The target is a right-handed beta helix domain-containing protein from Clostridium saccharobutylicum, and the sequence used here may be just one domain of it. The site lies toward its C-terminal end and combines a stretch of beta strand, neighboring loops and a short helix.

Target sequence: MLNNCFYCTTIFLNEGIYYLDYNTEINGILITKPVNLIGINSRTLTKLNEDSTKYAITINSSNVRISNFKIDGSENFLFRDAIHFEENGGENIVIDNIEITRITRRGISFFGKNTNNCLVENCRFSYIKEQVNLLLK

The starting design is a 63-residue minibinder: MSYVRLPNKKEKNGVKFNVEVPVPKEEFEEWVKEYAKEEGISEEEARKRVAERLLGVVSIELR

Co-folded model of the target and the binder:
């Protein structure tokens, strides 16, 4: 299911690695308006340093699509959640073709009361540390 | 390298998801063995429980 917003801004993430390190906010990329955020070839969001940023992407808007990139917390698992939601982000959300790896707590953490018409499709999750640690204690 | 691919196809609270959790086979089996030993259960039962825990990668909190 595609996000049906003709007038949404589409932002393409060009090839390469985005480092979310020098952010003094807990949210890496904070989305507060309808938008399509679409990766192009081998796009990775990551970080190198422990700092305030704990969520790679936070969605606080309806009518958002994120697609076709990788979120990677690095060998030190520097993101608590890869994709985090705030209360305004529960409606008409599409997350597709995303790879999420090396995350401390949650791959995708929906917060929305009244979540509706959301699709998470063709995504892969690996090395979500809280899931592994709970198994091994 | 061979993988155990754990599918998670589910619909809950207006969120439909169809995703997977690929785990290298050697790592998955190691976790199964350690879990079975710690919990005092068979490896067959441990395999089921390990798989179920790994599938919790999408959470939905209603408030």
């Amino acid at each position: 299911m595609l996000n049906n917003c003709f007038y949404c801004t589409t932002i393409f993430l060009n090839e390469g690695i985005y480092y979310l390190d020098y952010n003094t906010e807990i949210n890496g990329i904070l989305i507060t308006k309808p938008v399509n955020l679409i990766g192009i070839n081998s796009r990775t969001l990551t970080k190198l340093n422990e700092d305030s940023t704990k969520y790679a992407i936070t969605i606080n808007s309806s009518n958002v699509r994120i697609s076709n990139f990788k979120i990677d917390g690095s060998e030190n698992f520097l993101f608590r959640d890869a994709i985090h939601f705030e209360e305004n982000g529960g409606e008409n959300i599409v997350i597709d073709n995303i790879e999420i790896t090396r995350i401390t707590r949650r791959g995708i953490s929906f917060f929305g009361k009244n979540t509706n018409n959301c699709l998470v499709e063709n995504c892969r999750f690996s090395y979500i540390k809280e899931q592994v640690n709970l198994l091994l204690k | 390298m061979s993988y155990v691919r754990l599918p998670n196809k589910k619909e809950k609270n207006g969120v439909k998801f169809n995703v997977e959790v690929p785990v290298p086979k050697e790592e998955f089996e190691e976790w199964v063995k350690e879990y079975a030993k710690e919990e005092g259960i068979s490896e067959e039962e441990a395999r089921k429980r390990v798989a179920e825990r790994l599938l919790g990668v999408v959470s939905i909190e209603l408030r």

The binder's second strand pairs with the target's backbone from N117 to F125. Its two helices gather around target L135, and its tail runs along the target loop from G107 to F111. Every structure and effect on binding described here is a computed prediction, presumably a reasonable guess, and none has been measured.

## Mutant 1

Changing E to Y at position 39 and R to E at position 53 gives a binder that scores below the starting design. E39, on the first helix, has no lasting contact with the target, while R53, on the second, rests against target L135. The mutant cannot be placed reliably, so its contacts are unknown. Reversing the charge at 53 is a plausible cause, though either mutation could be responsible.

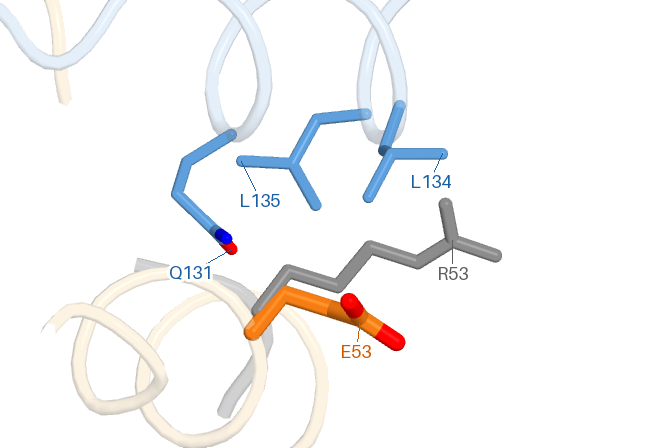
R to E at position 53, with the old side chain in gray, the new one in orange and target Q131, L134 and L135 in blue. Here and below, any dashes link polar atoms that lie close in one sampled model; the description keeps to bonds found in a majority of the models.

## Mutant 2

V to T at position 58, with R to H at position 63, is computed to be strongly unfavorable. Binder V58 sits among target I108, F110 and F125, and R63 lies against target F111. No dependable binding mode emerges. Threonine is about the size of valine, but its hydroxyl group probably suits that oily patch poorly.

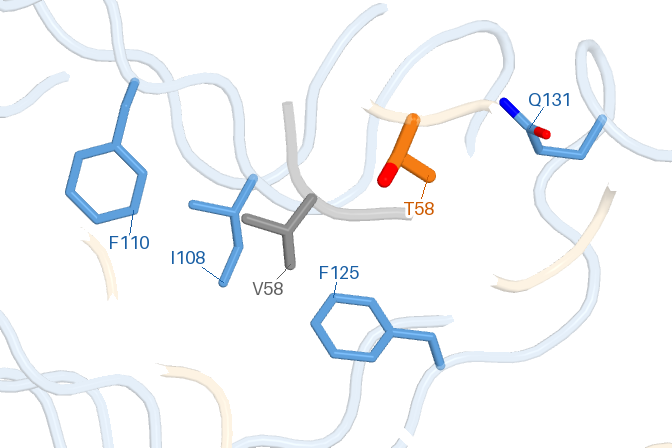
V to T at position 58, among target I108, F110 and F125.

## Mutant 3

This mutant carries V to Y at position 57 and E to Q at position 61, and scores far below the start. Both original residues pair with the backbone of the target loop, while V57 also touches target F125 and E61 touches F111. The new complex is too uncertain to read, but a tyrosine ring may be hard to fit where the tail lies so close.

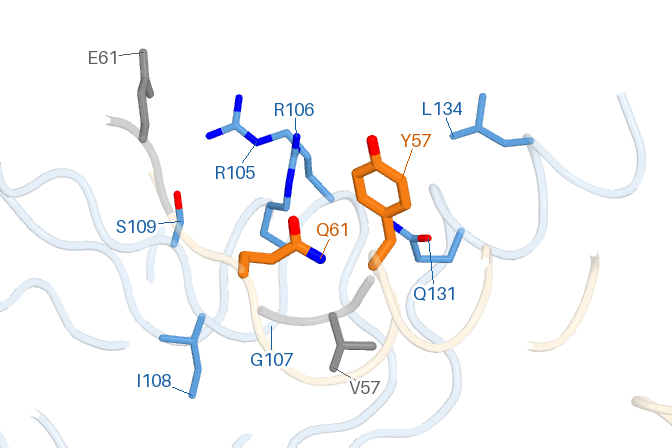
V to Y at position 57 and E to Q at position 61, with target G107, I108, S109 and Q131.

## Mutant 4

R to K at position 53 and S to I at position 59 are together computed to be unfavorable. Lysine keeps the positive charge next to target L135. Isoleucine adds branched bulk where binder S59 makes backbone hydrogen bonds to target I108 and F110. With no trustworthy model of the mutant complex, the cause stays open.

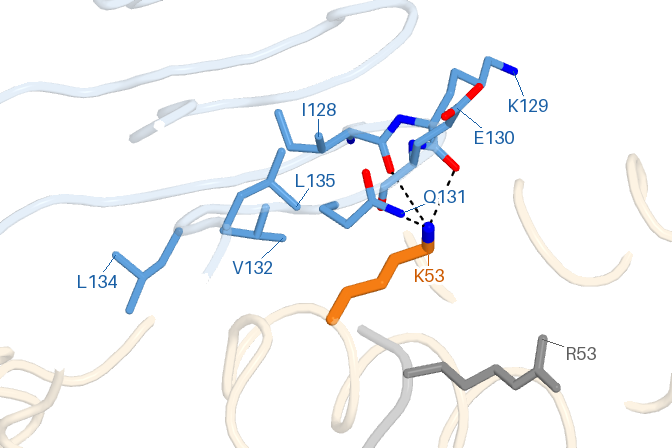
R to K at position 53, near target Q131, L134 and L135.

## Mutant 5

With E to R at position 38 and V to I at position 58, the binder scores above the start and becomes the running best. E38 only grazes target L135 and K137, whereas R38 hydrogen bonds to the backbone of L135 and L136 and lies along K137. Arginine is well suited to the exposed carbonyls at the end of a helix.

Binder I58 keeps target I108, F110 and F125 as neighbors and may fill the space better with its extra carbon. Nearby, binder S59 gains contact with target R106. Either mutation could explain the gain, and both are carried forward.

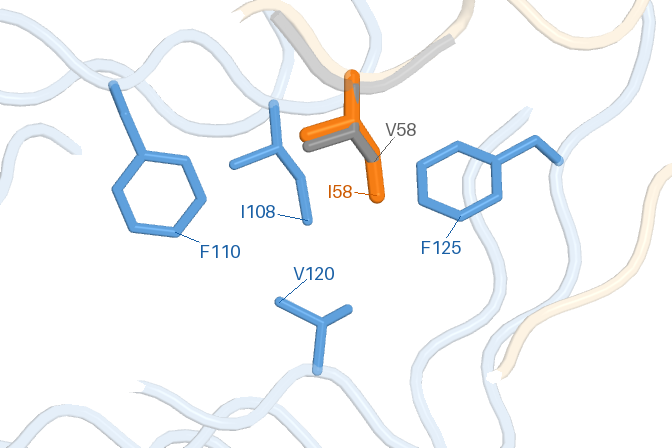
V to I at position 58, among target I108, F110, V120 and F125.

## Mutant 6

F to Y at position 17 plus N to T at position 18 scores far below the running best. Binder F17 covers target V120, and N18 adds a hydrogen bond to target E121 on top of its strand pairing. The mutant's placement is unclear. A hydroxyl near V120 or a lost bond to E121 could each be costly.

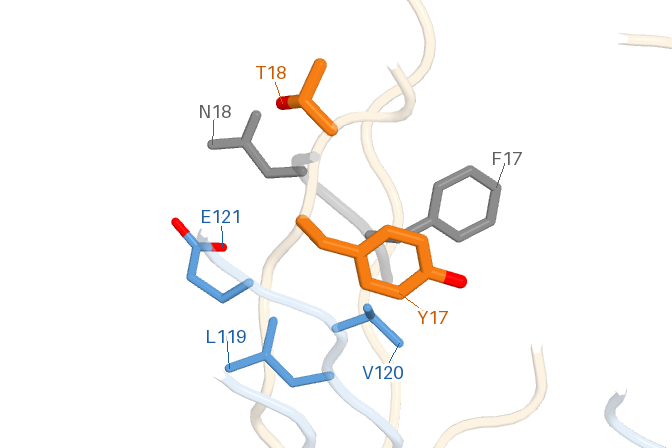
F to Y at position 17 and N to T at position 18, beside target L119, V120 and E121.

## Mutant 7

Next come N to M at position 18 and V to E at position 57, computed to be highly unfavorable. There is no convincing complex to inspect. Methionine is unlikely to replace the hydrogen bond to target E121, and glutamate puts a charge where valine meets the nonpolar target residues F125 and I128.

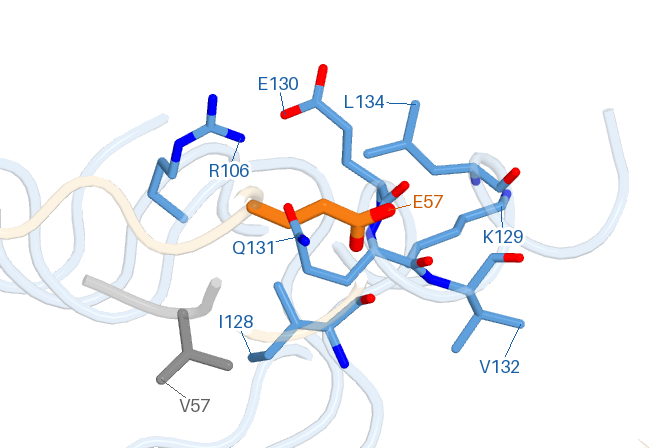
V to E at position 57, near target R106, I128 and Q131.

## Mutant 8

Combining R to D at position 53 with S to P at position 59 scores far below the running best. In that design, R53 touches target L135 and bonds to the backbone of L134, while S59 bonds to target I108, S109 and F110. The mutant finds no clear docking position. Aspartate lacks arginine's reach, and proline has no backbone NH to donate, so both sets of bonds are probably at risk.

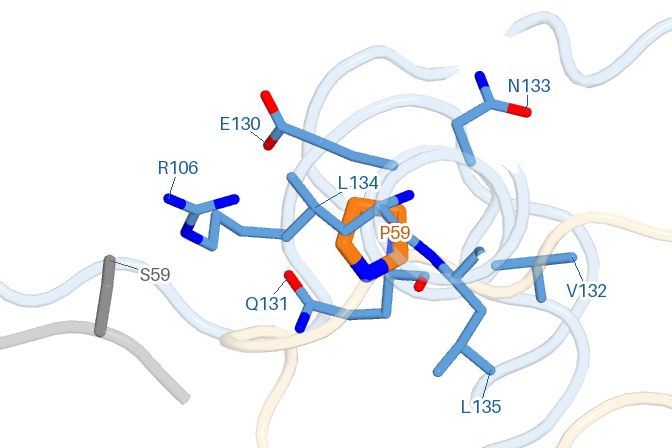
S to P at position 59, with target R106, Q131 and L134.

## Mutant 9

V to I at position 19, alongside P to V at position 22, is computed to be favorable. Binder I19 still meets target C123 and F125, though V120 drops out in this model. V22 keeps proline's contact with target R124 and adds a backbone hydrogen bond to F125, plausibly because valine supplies the NH that proline lacks.

Binder E20 also gains a salt bridge to target R124, and binder L54 reaches target Q131. The credit cannot be divided, and both mutations join the running best.

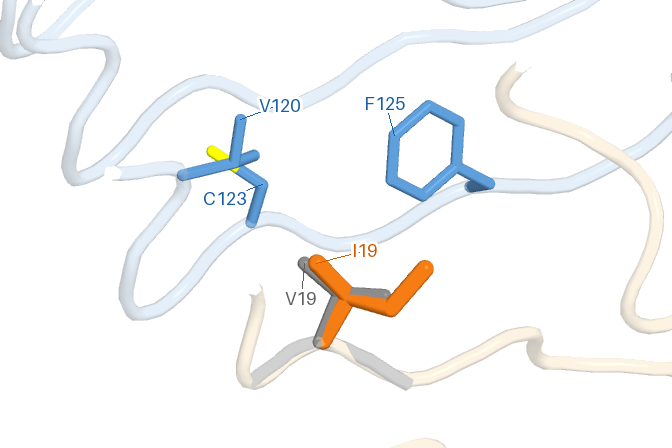
V to I at position 19, beside target V120, C123 and F125.

## Mutant 10

Swapping V to H at position 15 and R to Y at position 38 is computed to be very unfavorable. V15 nestles against target F110, T115 and C118, and R38 bonds to the backbone of the target's last three residues. The new contacts cannot be established, but histidine may be too large and polar, and tyrosine cannot donate hydrogen bonds as broadly as arginine.

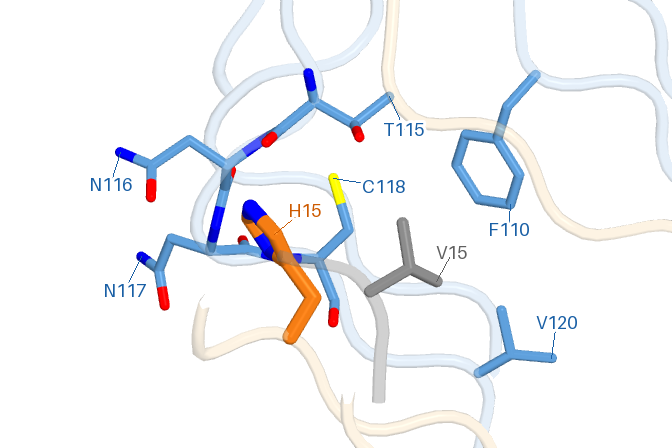
V to H at position 15, near target F110, T115 and C118.

## Mutant 11

The binder with V to A at position 21 and R to K at position 63 scores far below the running best. Position 21 only brushes target F125 either way. R63, however, has a salt bridge to target E87, contact with F111 and a backbone bond to G112, while K63 merely skims K113. This suggests that positive charge alone is not enough here.

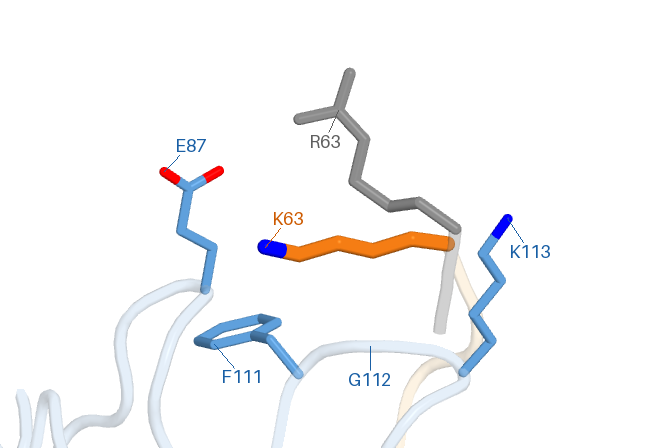
R to K at position 63, with target E87, F111, G112 and K113.

## Mutant 12

K to V at position 16 and E to S at position 20 are computed to be unfavorable by a wide margin. Both positions keep their strand pairing, and V16 picks up target L119. But S20 loses the packing and salt bridge with target R124, a likely cost. The binder also loses contacts with target N114 and T115.

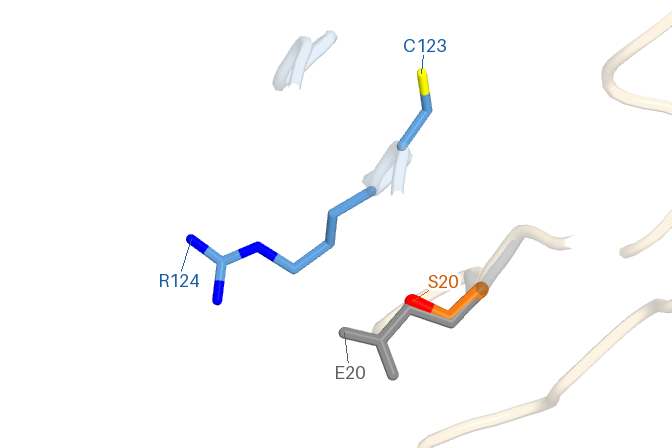
E to S at position 20, beside target C123 and R124.

## Mutant 13

Here the mutations are E to R at position 30 and L to P at position 62, and the result scores above the running best. Position 30 makes no consistent target contact in either form. Position 62 shifts from target N114 to G112, and binder R63 gains hydrogen bonds to target H84 and the backbones of F85 and F111.

Proline may steer the tail into this arrangement, although an effect of R30 cannot be excluded. Contacts with target T115 and the bond from binder E61 to target F110 are lost. Both mutations are kept.

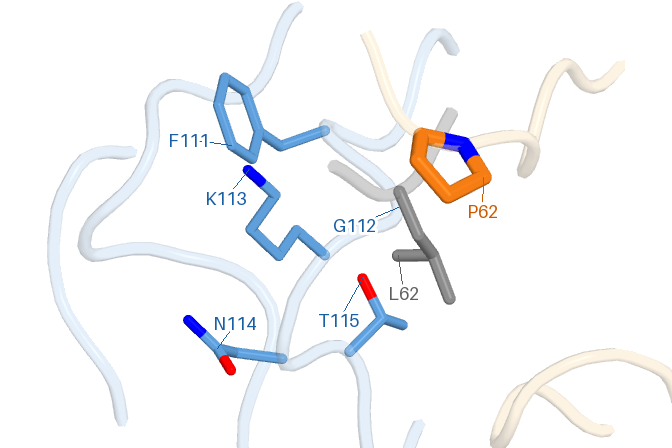
L to P at position 62, near target F111, G112 and N114.

## Mutant 14

V to N at position 57, paired with R to E at position 63, is computed to be strongly unfavorable. N57 retains its backbone bonds and target F125 but loses I128. E63 gives up all of arginine's contacts with target H84, F85 and F111. Contacts gained at target T115 and F125 apparently do not compensate.

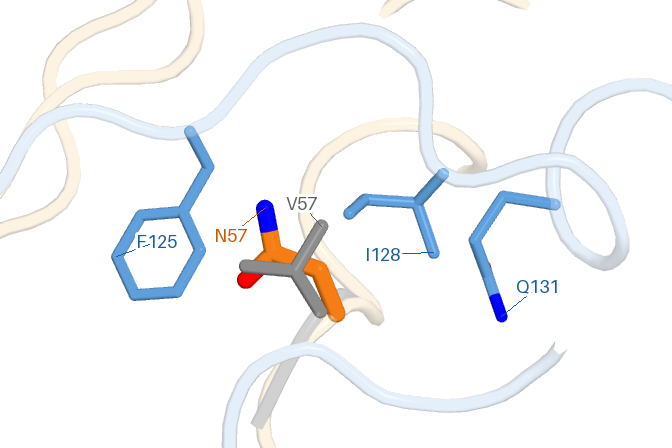
V to N at position 57, near target F125, I128 and Q131.

## Mutant 15

Changing W to F at position 31 and I to W at position 58 scores far below the running best. Binder W31 spans target V132, L135 and L136, and I58 fits among target I108, F110 and F125. The prediction settles on no reliable arrangement. Phenylalanine may cover less of the helix, while tryptophan probably overfills the space at 58.

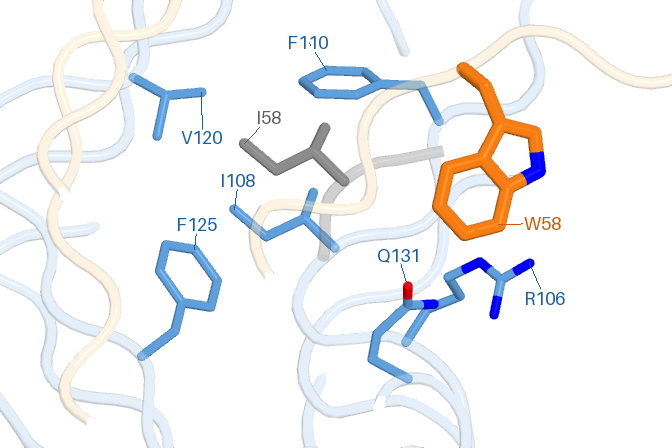
I to W at position 58, among target I108, F110, V120 and F125.

## Mutant 16

I to V at position 19 with I to L at position 58 is computed to be markedly unfavorable. V19 touches the same target residues as I19. L58 trades target F110 for V120, and binder R63 loses its bond to target H84, although binder E61 regains its bond to F110. Side-chain shape may matter, but these modest shifts do not fully explain so large a drop.

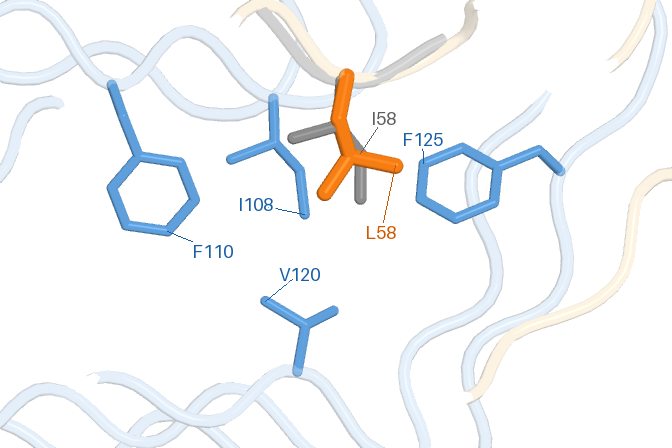
I to L at position 58, with target I108, F110, V120 and F125.

## Mutant 17

With E to D at position 20 and V to Q at position 57, the design scores far below the running best. D20 keeps the charge and strand pairing but no longer engages target R124, presumably because it is one carbon shorter. Q57 keeps valine's contacts, though with a polar group near nonpolar partners. Binder R63 also loses its backbone bond to target F111.

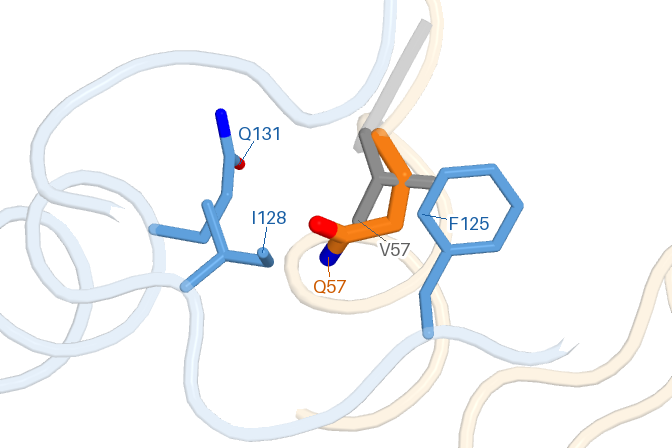
V to Q at position 57, beside target F125, I128 and Q131.

## Mutant 18

V to K at position 15 and E to F at position 61 are computed to be highly unfavorable. V15 sits against target F110 and C118, whereas E61 has only glancing contact with the target loop. The mutant's position is unresolved, but a charge on that nonpolar surface is a reasonable suspect.

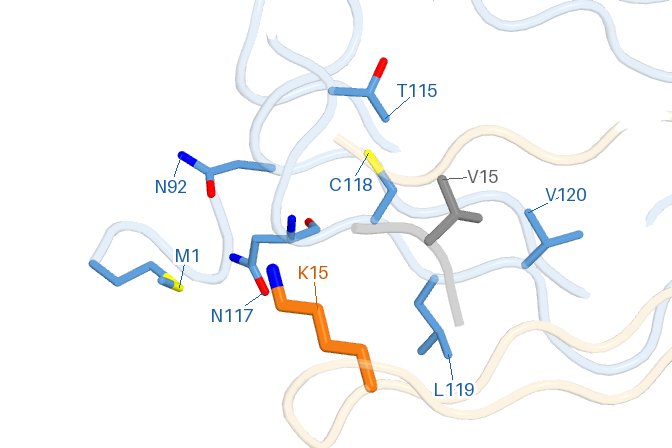
V to K at position 15, near target T115, C118 and V120.

## What this target wants

The overall best is mutant 13, which scores far above the start and has a confidently predicted interface. It carries the new residues I19, V22, R30, R38, I58 and P62.

Final sequence: MSYVRLPNKKEKNGVKFNIEVVVPKEEFERWVKEYAKREGISEEEARKRVAERLLGVISIEPR

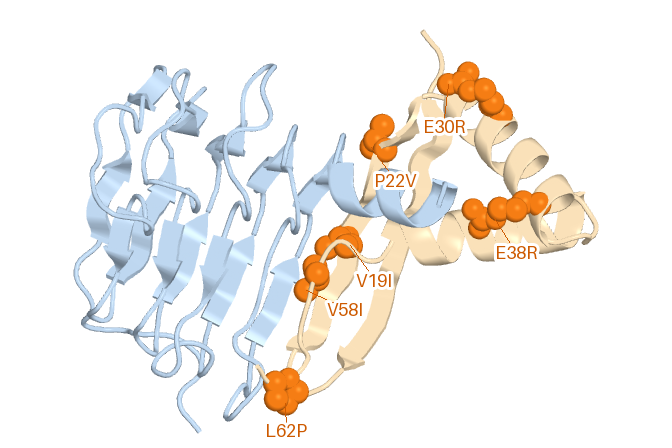
The final complex, with the target in pale blue, the binder in pale orange and side chains that differ from the start as orange spheres.

The predictions favor a binder that pairs backbones with the target in two places, along N117 to F125 and along G107 to F111. Because mutations come in pairs, the preferences at single positions are inferences. Binder positions 22 and 59 appear to need a free backbone NH, while proline is accommodated at 62.

Between these two segments, the favored side chains are compact, branched and nonpolar: valine at binder positions 15 and 57 and isoleucine at 19 and 58, covering the patch around target F110 and F125. Binder F17 covers target V120, and binder W31, Y35, V50, R53 and L54 surround target L135.

At the edges, the predictions favor polar side chains with the reach to meet their partners. These are binder N18 for target E121, E20 for target R124, R38 for the end of the target helix, and R63 for target H84, F85 and F111.

The mutants that score lower suggest avoiding polar or bulky residues at 15, 57 and 58, shorter side chains at 20, and replacements for arginine at 53 or 63. Even conservative swaps, such as glutamate to aspartate, arginine to lysine or isoleucine to leucine, appear in designs predicted to be much worse.